The target is a lysozyme from termites (Termitoidae).

Target sequence: MSRYVLLTLLICSLLHWAEPQFDPVSTECLQCICEATSNCDFNIGCSPNTCGPYAMTWGYWNDGQRPVLDQDSSYADGAYTRCANDKWCAERAVQNYMLRYGHDCNGDEEITCYDYAAIHRSGSNNCGAQLDSEYVNKLVNCMTQYSIY

Starting binder, a 93-residue minibinder: QRPVKTLEELREYQEAYERNPAAMDAFSEAFYEYARQNGFFSGNSSSGYFQAQLRLFERGLIELADLNPEDFELTPELRRQLEELLRKHGRRQ

Co-folded model of the target and the binder:
């Protein structure tokens, strides 16, 4: 009787340890993605369908679980644009997006910064395709500066 | 938000955005739903967003200067279509 209660409590404790989310994309990798995308220009604002230094679409933000600024709501007018133009919030959306869609695009059995940058640029279903040369040049230059891959 | 299956429905959201930039969220969601429901997305591909922009332009709903291809990874076919449009309507206008 009590043995099963102790085992149940132990199992629940182990499941609690499995709840913490990891941010899969390093701070350095996030920097390189925004450098490659917009030179990390947080004053870039919005075009018709993208906002912020990550060139984030509404669909991307939605797939990233619609993070919001403090005191904001995911259903409030402007929540997407406010998030996409804010460093902390936009990066939360990127992390959530990569928790959902991150994978090994080139088959080398590791998910690298290059993989995250390819998924960010091309979507998870097309991240093995050749990326545009300007994006790759900026990305690799930044990654080399931080000694990441 | 309501399903957005036709360009006329999307045009209503675009017109609201043009009158008031605060409608950006609603327009962006409508654009996403239009692109998704009309089969422009193959998963979460960025090429689907740009393809939807080209269709809006062809229908006269946005201007050539509103295209932002540098924000998206384009297929060779979409790059070819963009280049043809730029030739017909001038460069980067």
């Amino acid at each position: 009787m009590s043995r099963y209660v102790l085992l149940t409590l132990l199992i629940c404790s182990l499941l609690h340890w499995a709840e913490p989310q990891f941010d899969p994309v390093s701070t350095e990798c996030l920097q390189c993605i925004c450098e490659a995308t917009s030179n990390c220009d947080f004053n870039i604002g919005c075009s018709p369908n993208t906002c912020g230094p990550y060139a984030m679409t509404w669909g991307y933000w939605n797939d990233g679980q619609r993070p919001v600024l403090d005191q904001d709501s995911s259903y409030a007018d402007g929540a997407y644009t406010r998030c996409a133009n804010d460093k902390w919030c936009a990066e939360r959306a990127v992390q959530n997006y990569m928790l959902r869609y991150g994978h090994d695009c080139n088959g080398d059995e590791e998910i690298t910064c290059y993989d995250y940058a390819a998924i960010h640029r091309s979507g998870s279903n097309n991240c093995g395709a050749q990326l545009d040369s300007e994006y790759v040049n900026k990305l690799v230059n930044c990654m080399t500066q931080y000694s990441i891959y | 938000q309501r399903p957005v299956k036709t360009l006329e429905e999307l045009r209503e959201y675009q017109e609201a955005y043009e009158r008031n930039p605060a409608a950006m969220d609603a327009f962006s969601e409508a654009f996403y739903e239009y692109a998704r429901q009309n089969g422009f997305f193959s998963g979460n591909s960025s090429s689907g967003y740009f393809q939807a922009q080209l269709r809006l332009f062809e229908r006269g709903l946005i201007e050539l200067a509103d295209l932002n291809p540098e924000d998206f990874e384009l297929t060779p076919e979409l790059r070819r279509q963009l280049e043809e449009l730029l030739r017909k309507h001038g460069r980067r206008q």

All structures and outcomes here are computed, not measured, so every statement about binding is a prediction drawn from a modeled interface.

What does D25A do to the starting design? The binder's Asp25, in helix 2, hydrogen bonds to the backbone of the target's Gly78, Ala79 and Tyr80. The variant ranks worse and is dropped. Alanine still touches Tyr80 but makes none of those bonds, which suggests that this stretch of target backbone needs a hydrogen bond acceptor.

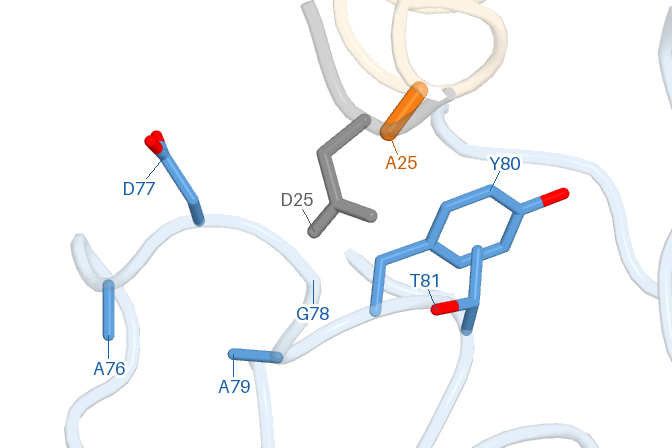
D25A beside the target's Gly78, Ala79 and Tyr80, with the old side chain gray, the new one orange and target residues blue. Throughout, dashed lines are the polar contacts of just the one model drawn; the text counts only contacts that most of the models share.

How about Q14R? The binder's Gln14 sits in helix 1 and has no lasting contact with the target. The change is a predicted gain, and this variant becomes the working design. Arginine makes no lasting contact either, but the binder's Tyr17 now reaches the target's Pro48, and Met24 adds the target's Thr50 and Tyr80. Any benefit appears to be indirect.

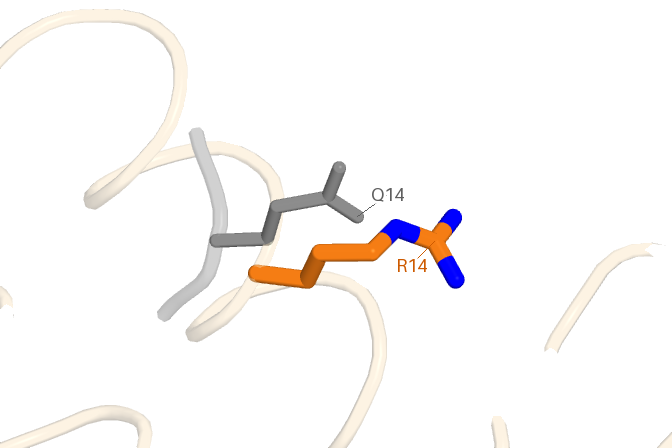
Q14R, with no target residue close enough to draw.

What happens with S46V and Y49S together, both in helix 3? The binder's Ser46 only grazes the target, while its Tyr49 lies against the target's Asn49, Thr57 and Gly59 and hydrogen bonds to the Gly59 backbone. The pair ranks far lower. Valine meets the target's Ala55, but the new serine hardly reaches Thr57. Losing the broad tyrosine ring is a plausible cause, though the two effects cannot be separated.

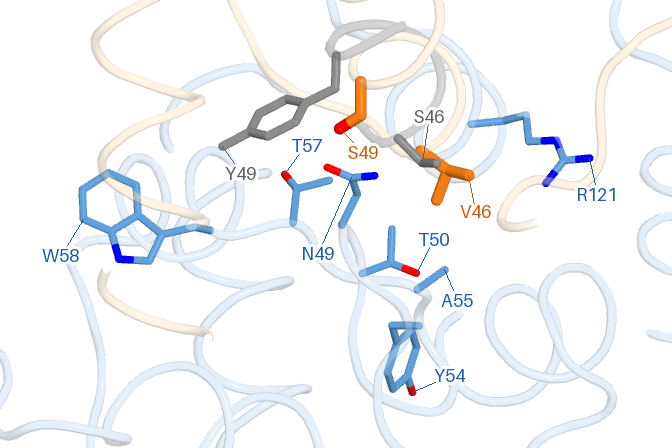
S46V and Y49S near the target's Asn49, Ala55 and Thr57.

Does side chain length matter in E29D? The binder's Glu29, in helix 2, rests against the target's Trp58. This variant comes out far behind in the prediction. Its placement on the target is too uncertain to read contacts from. Aspartate keeps the charge but is one carbon shorter and less suited to helices, so reach or helix stability may be at fault.

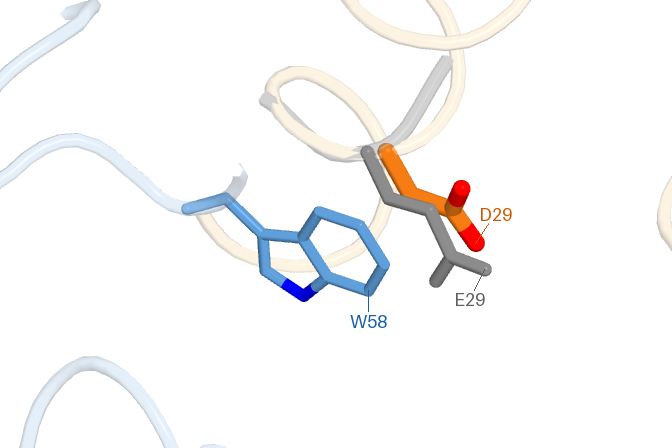
E29D next to the target's Trp58.

What does a negative charge do in Q53E? The binder's Gln53, in helix 3, makes no regular contact with the target. The result is a large predicted loss. Glutamate gains a hydrogen bond to the target's Asn49, while the binder's Ser28 loses its bond to the Trp58 backbone and Phe41 leaves the target's Tyr101. The charge may unsettle the wider interface.

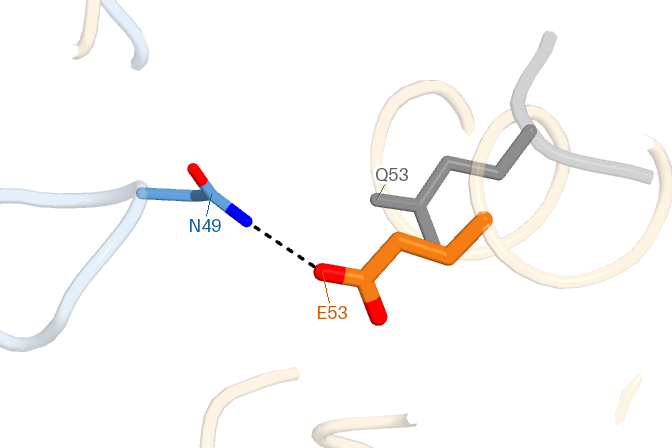
Q53E near the target's Asn49.

How does E73N fare? The binder's Glu73, in a loop, leans on the target's Arg121 and forms a salt bridge with it. The change is expected to hurt, so the working design stays as it is. Asparagine only brushes Arg121. Both the charge pairing and the close packing are gone, and this variant alone cannot say which matters.

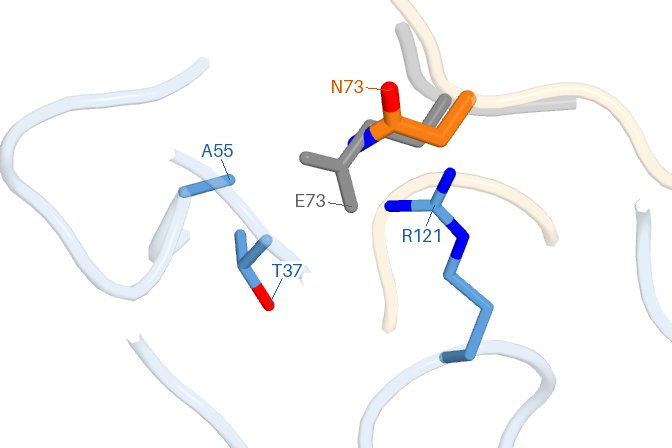
E73N with the target's Thr37, Ala55 and Arg121.

What comes of a larger ring in F27W? The binder's Phe27, in helix 2, sits against the target's Pro48. The variant ranks higher and becomes the working design. Tryptophan hydrogen bonds to the Pro48 backbone. Its ring NH can donate a bond that phenylalanine cannot, which probably suits this target loop.

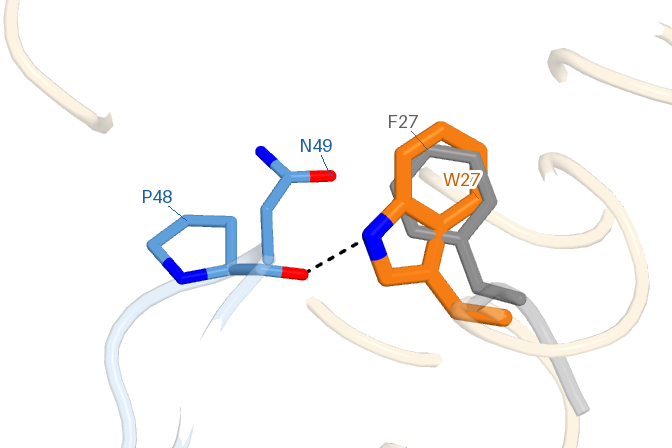
F27W beside the target's Pro48 and Asn49.

What about combining E29Q with N68F? The binder's Glu29 touches the target's Trp58, and its loop residue Asn68 just skims the target's Asn49. Together the changes rank far worse. Glutamine keeps the Trp58 contact, and phenylalanine finds no stable partner. The binder shifts on the target, losing hydrogen bonds from its Tyr32 to Asn62 and from its Ser45 and Ser47 to the Arg121 backbone. Either change could be responsible.

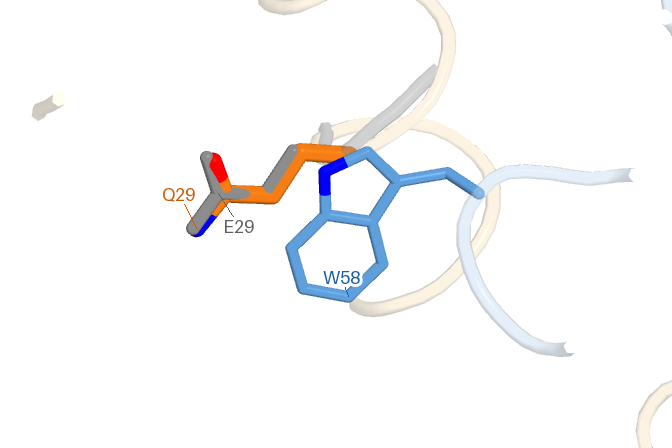
E29Q next to the target's Trp58.

What is the effect of W27I with N44Y? The binder's Trp27 bonds to the target's Pro48 backbone. Its loop residue Asn44 lies against the target's Gly59 and Tyr60 and hydrogen bonds to Asp63 and, through its own backbone, to Thr57. The prediction puts the pair far behind, with no reliable placement of the binder. Isoleucine lacks a side chain donor and tyrosine may crowd the snug asparagine site, but neither explanation is tested alone.

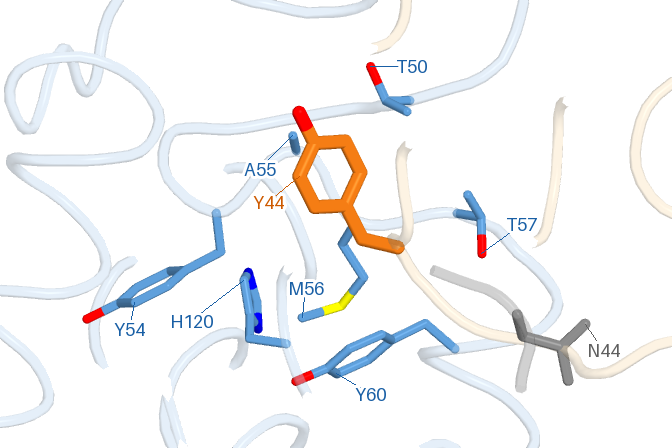
N44Y laid onto the earlier design's pose, near the target's Thr57, Tyr60 and His120.

How does Q53E behave now that the binder carries Trp27? Gln53 still has no regular partner on the target. The variant ranks lower and is set aside. This time glutamate makes no lasting contact, and the binder loses links from Ser45 to the target's Gly123, from Glu73 to Arg121 and from Pro76 to Gln130. In both backgrounds the cost seems indirect, and the contacts do not reveal its origin.

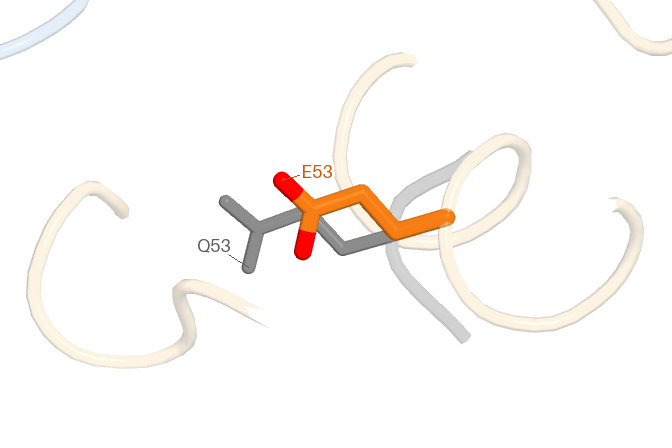
Q53E, with no target residue within drawing range.

What do A23L and M24P do at the start of helix 2? The binder's Ala23 has no steady partner, whereas its Met24 touches the target's Cys46, Pro48 through Cys51, Tyr80 and Thr81. The pair comes out ahead in the prediction, and both changes join the working design. Leucine grazes the target's Gly78 and Thr81, and proline keeps only Cys46 and Pro48. The binder's Trp27 trades its bond to Pro48 for packing against it. Proline often fits a helix's first turn and may steady this one, but the credit belongs to the pair.

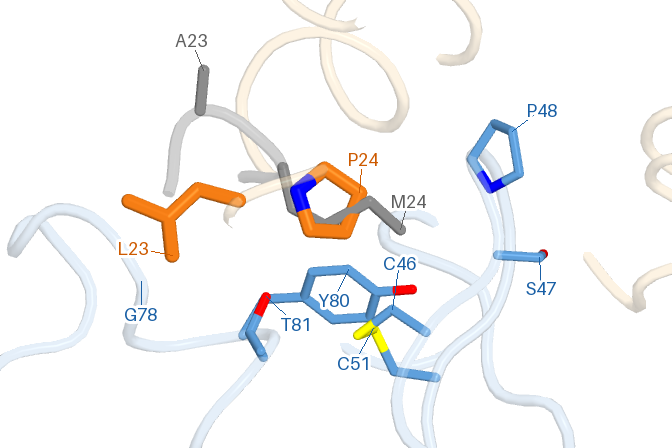
A23L and M24P near the target's Cys46, Pro48, Gly78 and Thr81.

Where do R14K and Y32E lead? The binder's Arg14 by now touches the target's Pro48, and its Tyr32, in helix 2, covers the target's Trp58 and Gly59 and hydrogen bonds to Asn62. The predicted loss is large. Lysine makes no lasting contact, and glutamate keeps only Trp58. Giving up an aromatic ring that both packs and bonds looks costly, although the lysine may contribute too.

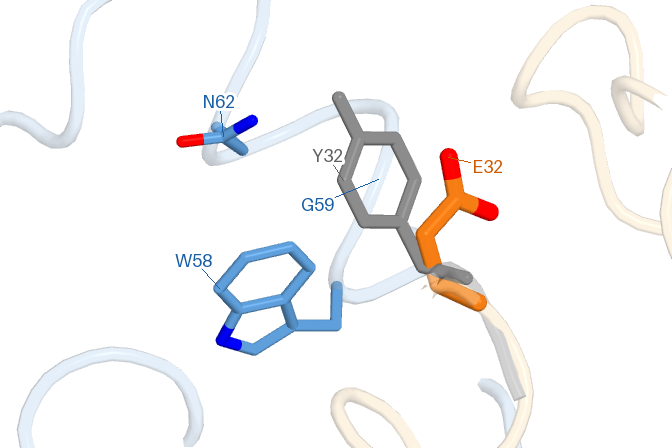
Y32E with the target's Trp58, Gly59 and Asn62.

Does the charge matter in D71N? The binder's Asp71, in a loop, touches the target's Pro48 and hydrogen bonds to Asn49. The variant ranks worse. Asparagine stays against Pro48 but loses the bond, and the binder's Arg14 and Pro24 slip off Pro48. The shapes are similar, so aspartate's strength as an acceptor is the likely difference.

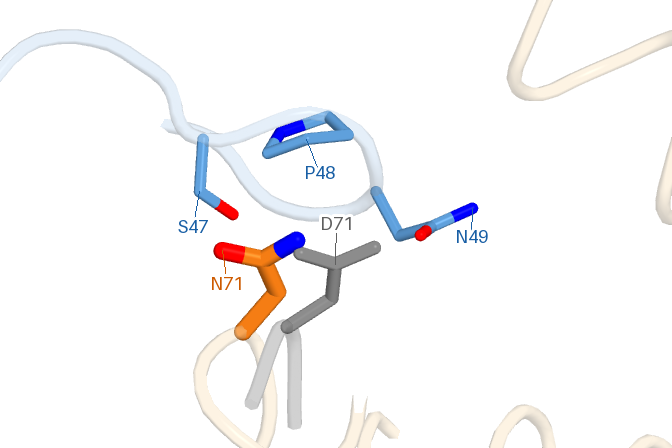
D71N beside the target's Ser47, Pro48 and Asn49.

What happens on restoring phenylalanine with W27F? In the working design, the binder's Trp27 rests against the target's Pro48 and Asn49 and hydrogen bonds to Asn49. The reversal ranks far lower. Phenylalanine touches both residues but cannot make the bond, and the binder's Asp25 loses its bond to the target's Thr81 backbone. As with F27W, this points to the value of the ring NH.

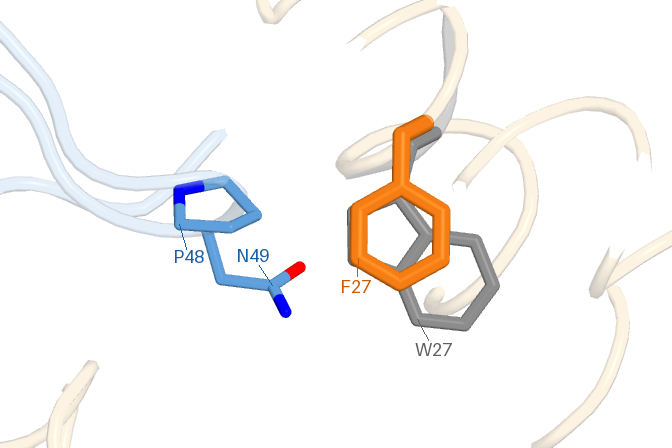
W27F beside the target's Pro48 and Asn49.

How does a nonpolar side chain fare in E73L? The binder's Glu73 still packs against the target's Arg121 and pairs with its charge. The variant ranks about the same, and the working design keeps glutamate. Leucine holds the packing without a salt bridge. Since asparagine lost both and ranked worse, close contact with Arg121 probably matters more than charge.

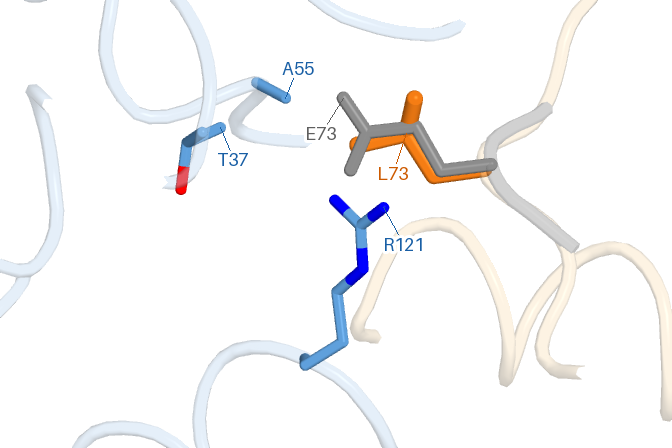
E73L with the target's Thr37, Ala55 and Arg121.

The best design overall carries Q14R, A23L, M24P and F27W. It ranks far better than the start, and its interface is predicted with confidence.

Final binder: QRPVKTLEELREYREAYERNPALPDAWSEAFYEYARQNGFFSGNSSSGYFQAQLRLFERGLIELADLNPEDFELTPELRRQLEELLRKHGRRQ

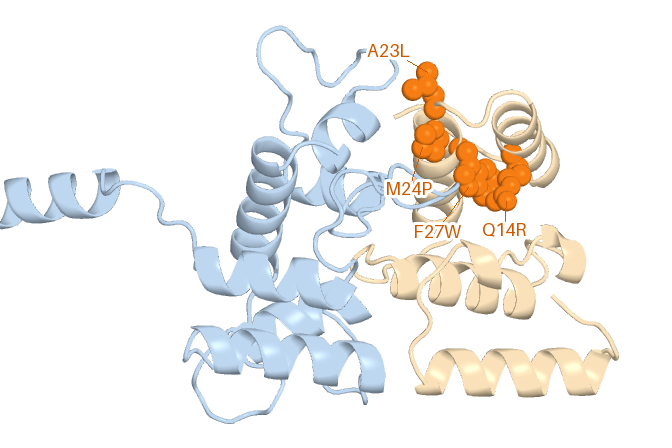
The final complex, with the target pale blue, the binder pale orange and side chains that differ from the start as orange spheres.

For this target, the predictions favor a binder that surrounds the Pro48 and Asn49 loop with both packing and hydrogen bonds. The clearest preferences there are tryptophan at binder position 27, a ring that can donate a bond, and aspartate at 71 as an acceptor. Arg14 and the Leu23 and Pro24 pair are favored too, for less certain reasons. Nearby, the binder's Asp25 holds the target backbone from Gly78 to Thr81.

Along the target's Thr57 to Asp63 stretch, the predictions favor keeping the binder's Glu29, the rings of Tyr32 and Tyr49, and the compact, polar Asn44, though those last three were only changed in pairs. Binder position 73 needs a side chain that can lie against the target's Arg121, and either glutamate or leucine serves. The changes to avoid are shortening Glu29, removing the hydrogen bonding groups at 25 or 27, neutralizing Asp71, and putting glutamate at 53, even where it gains a bond of its own.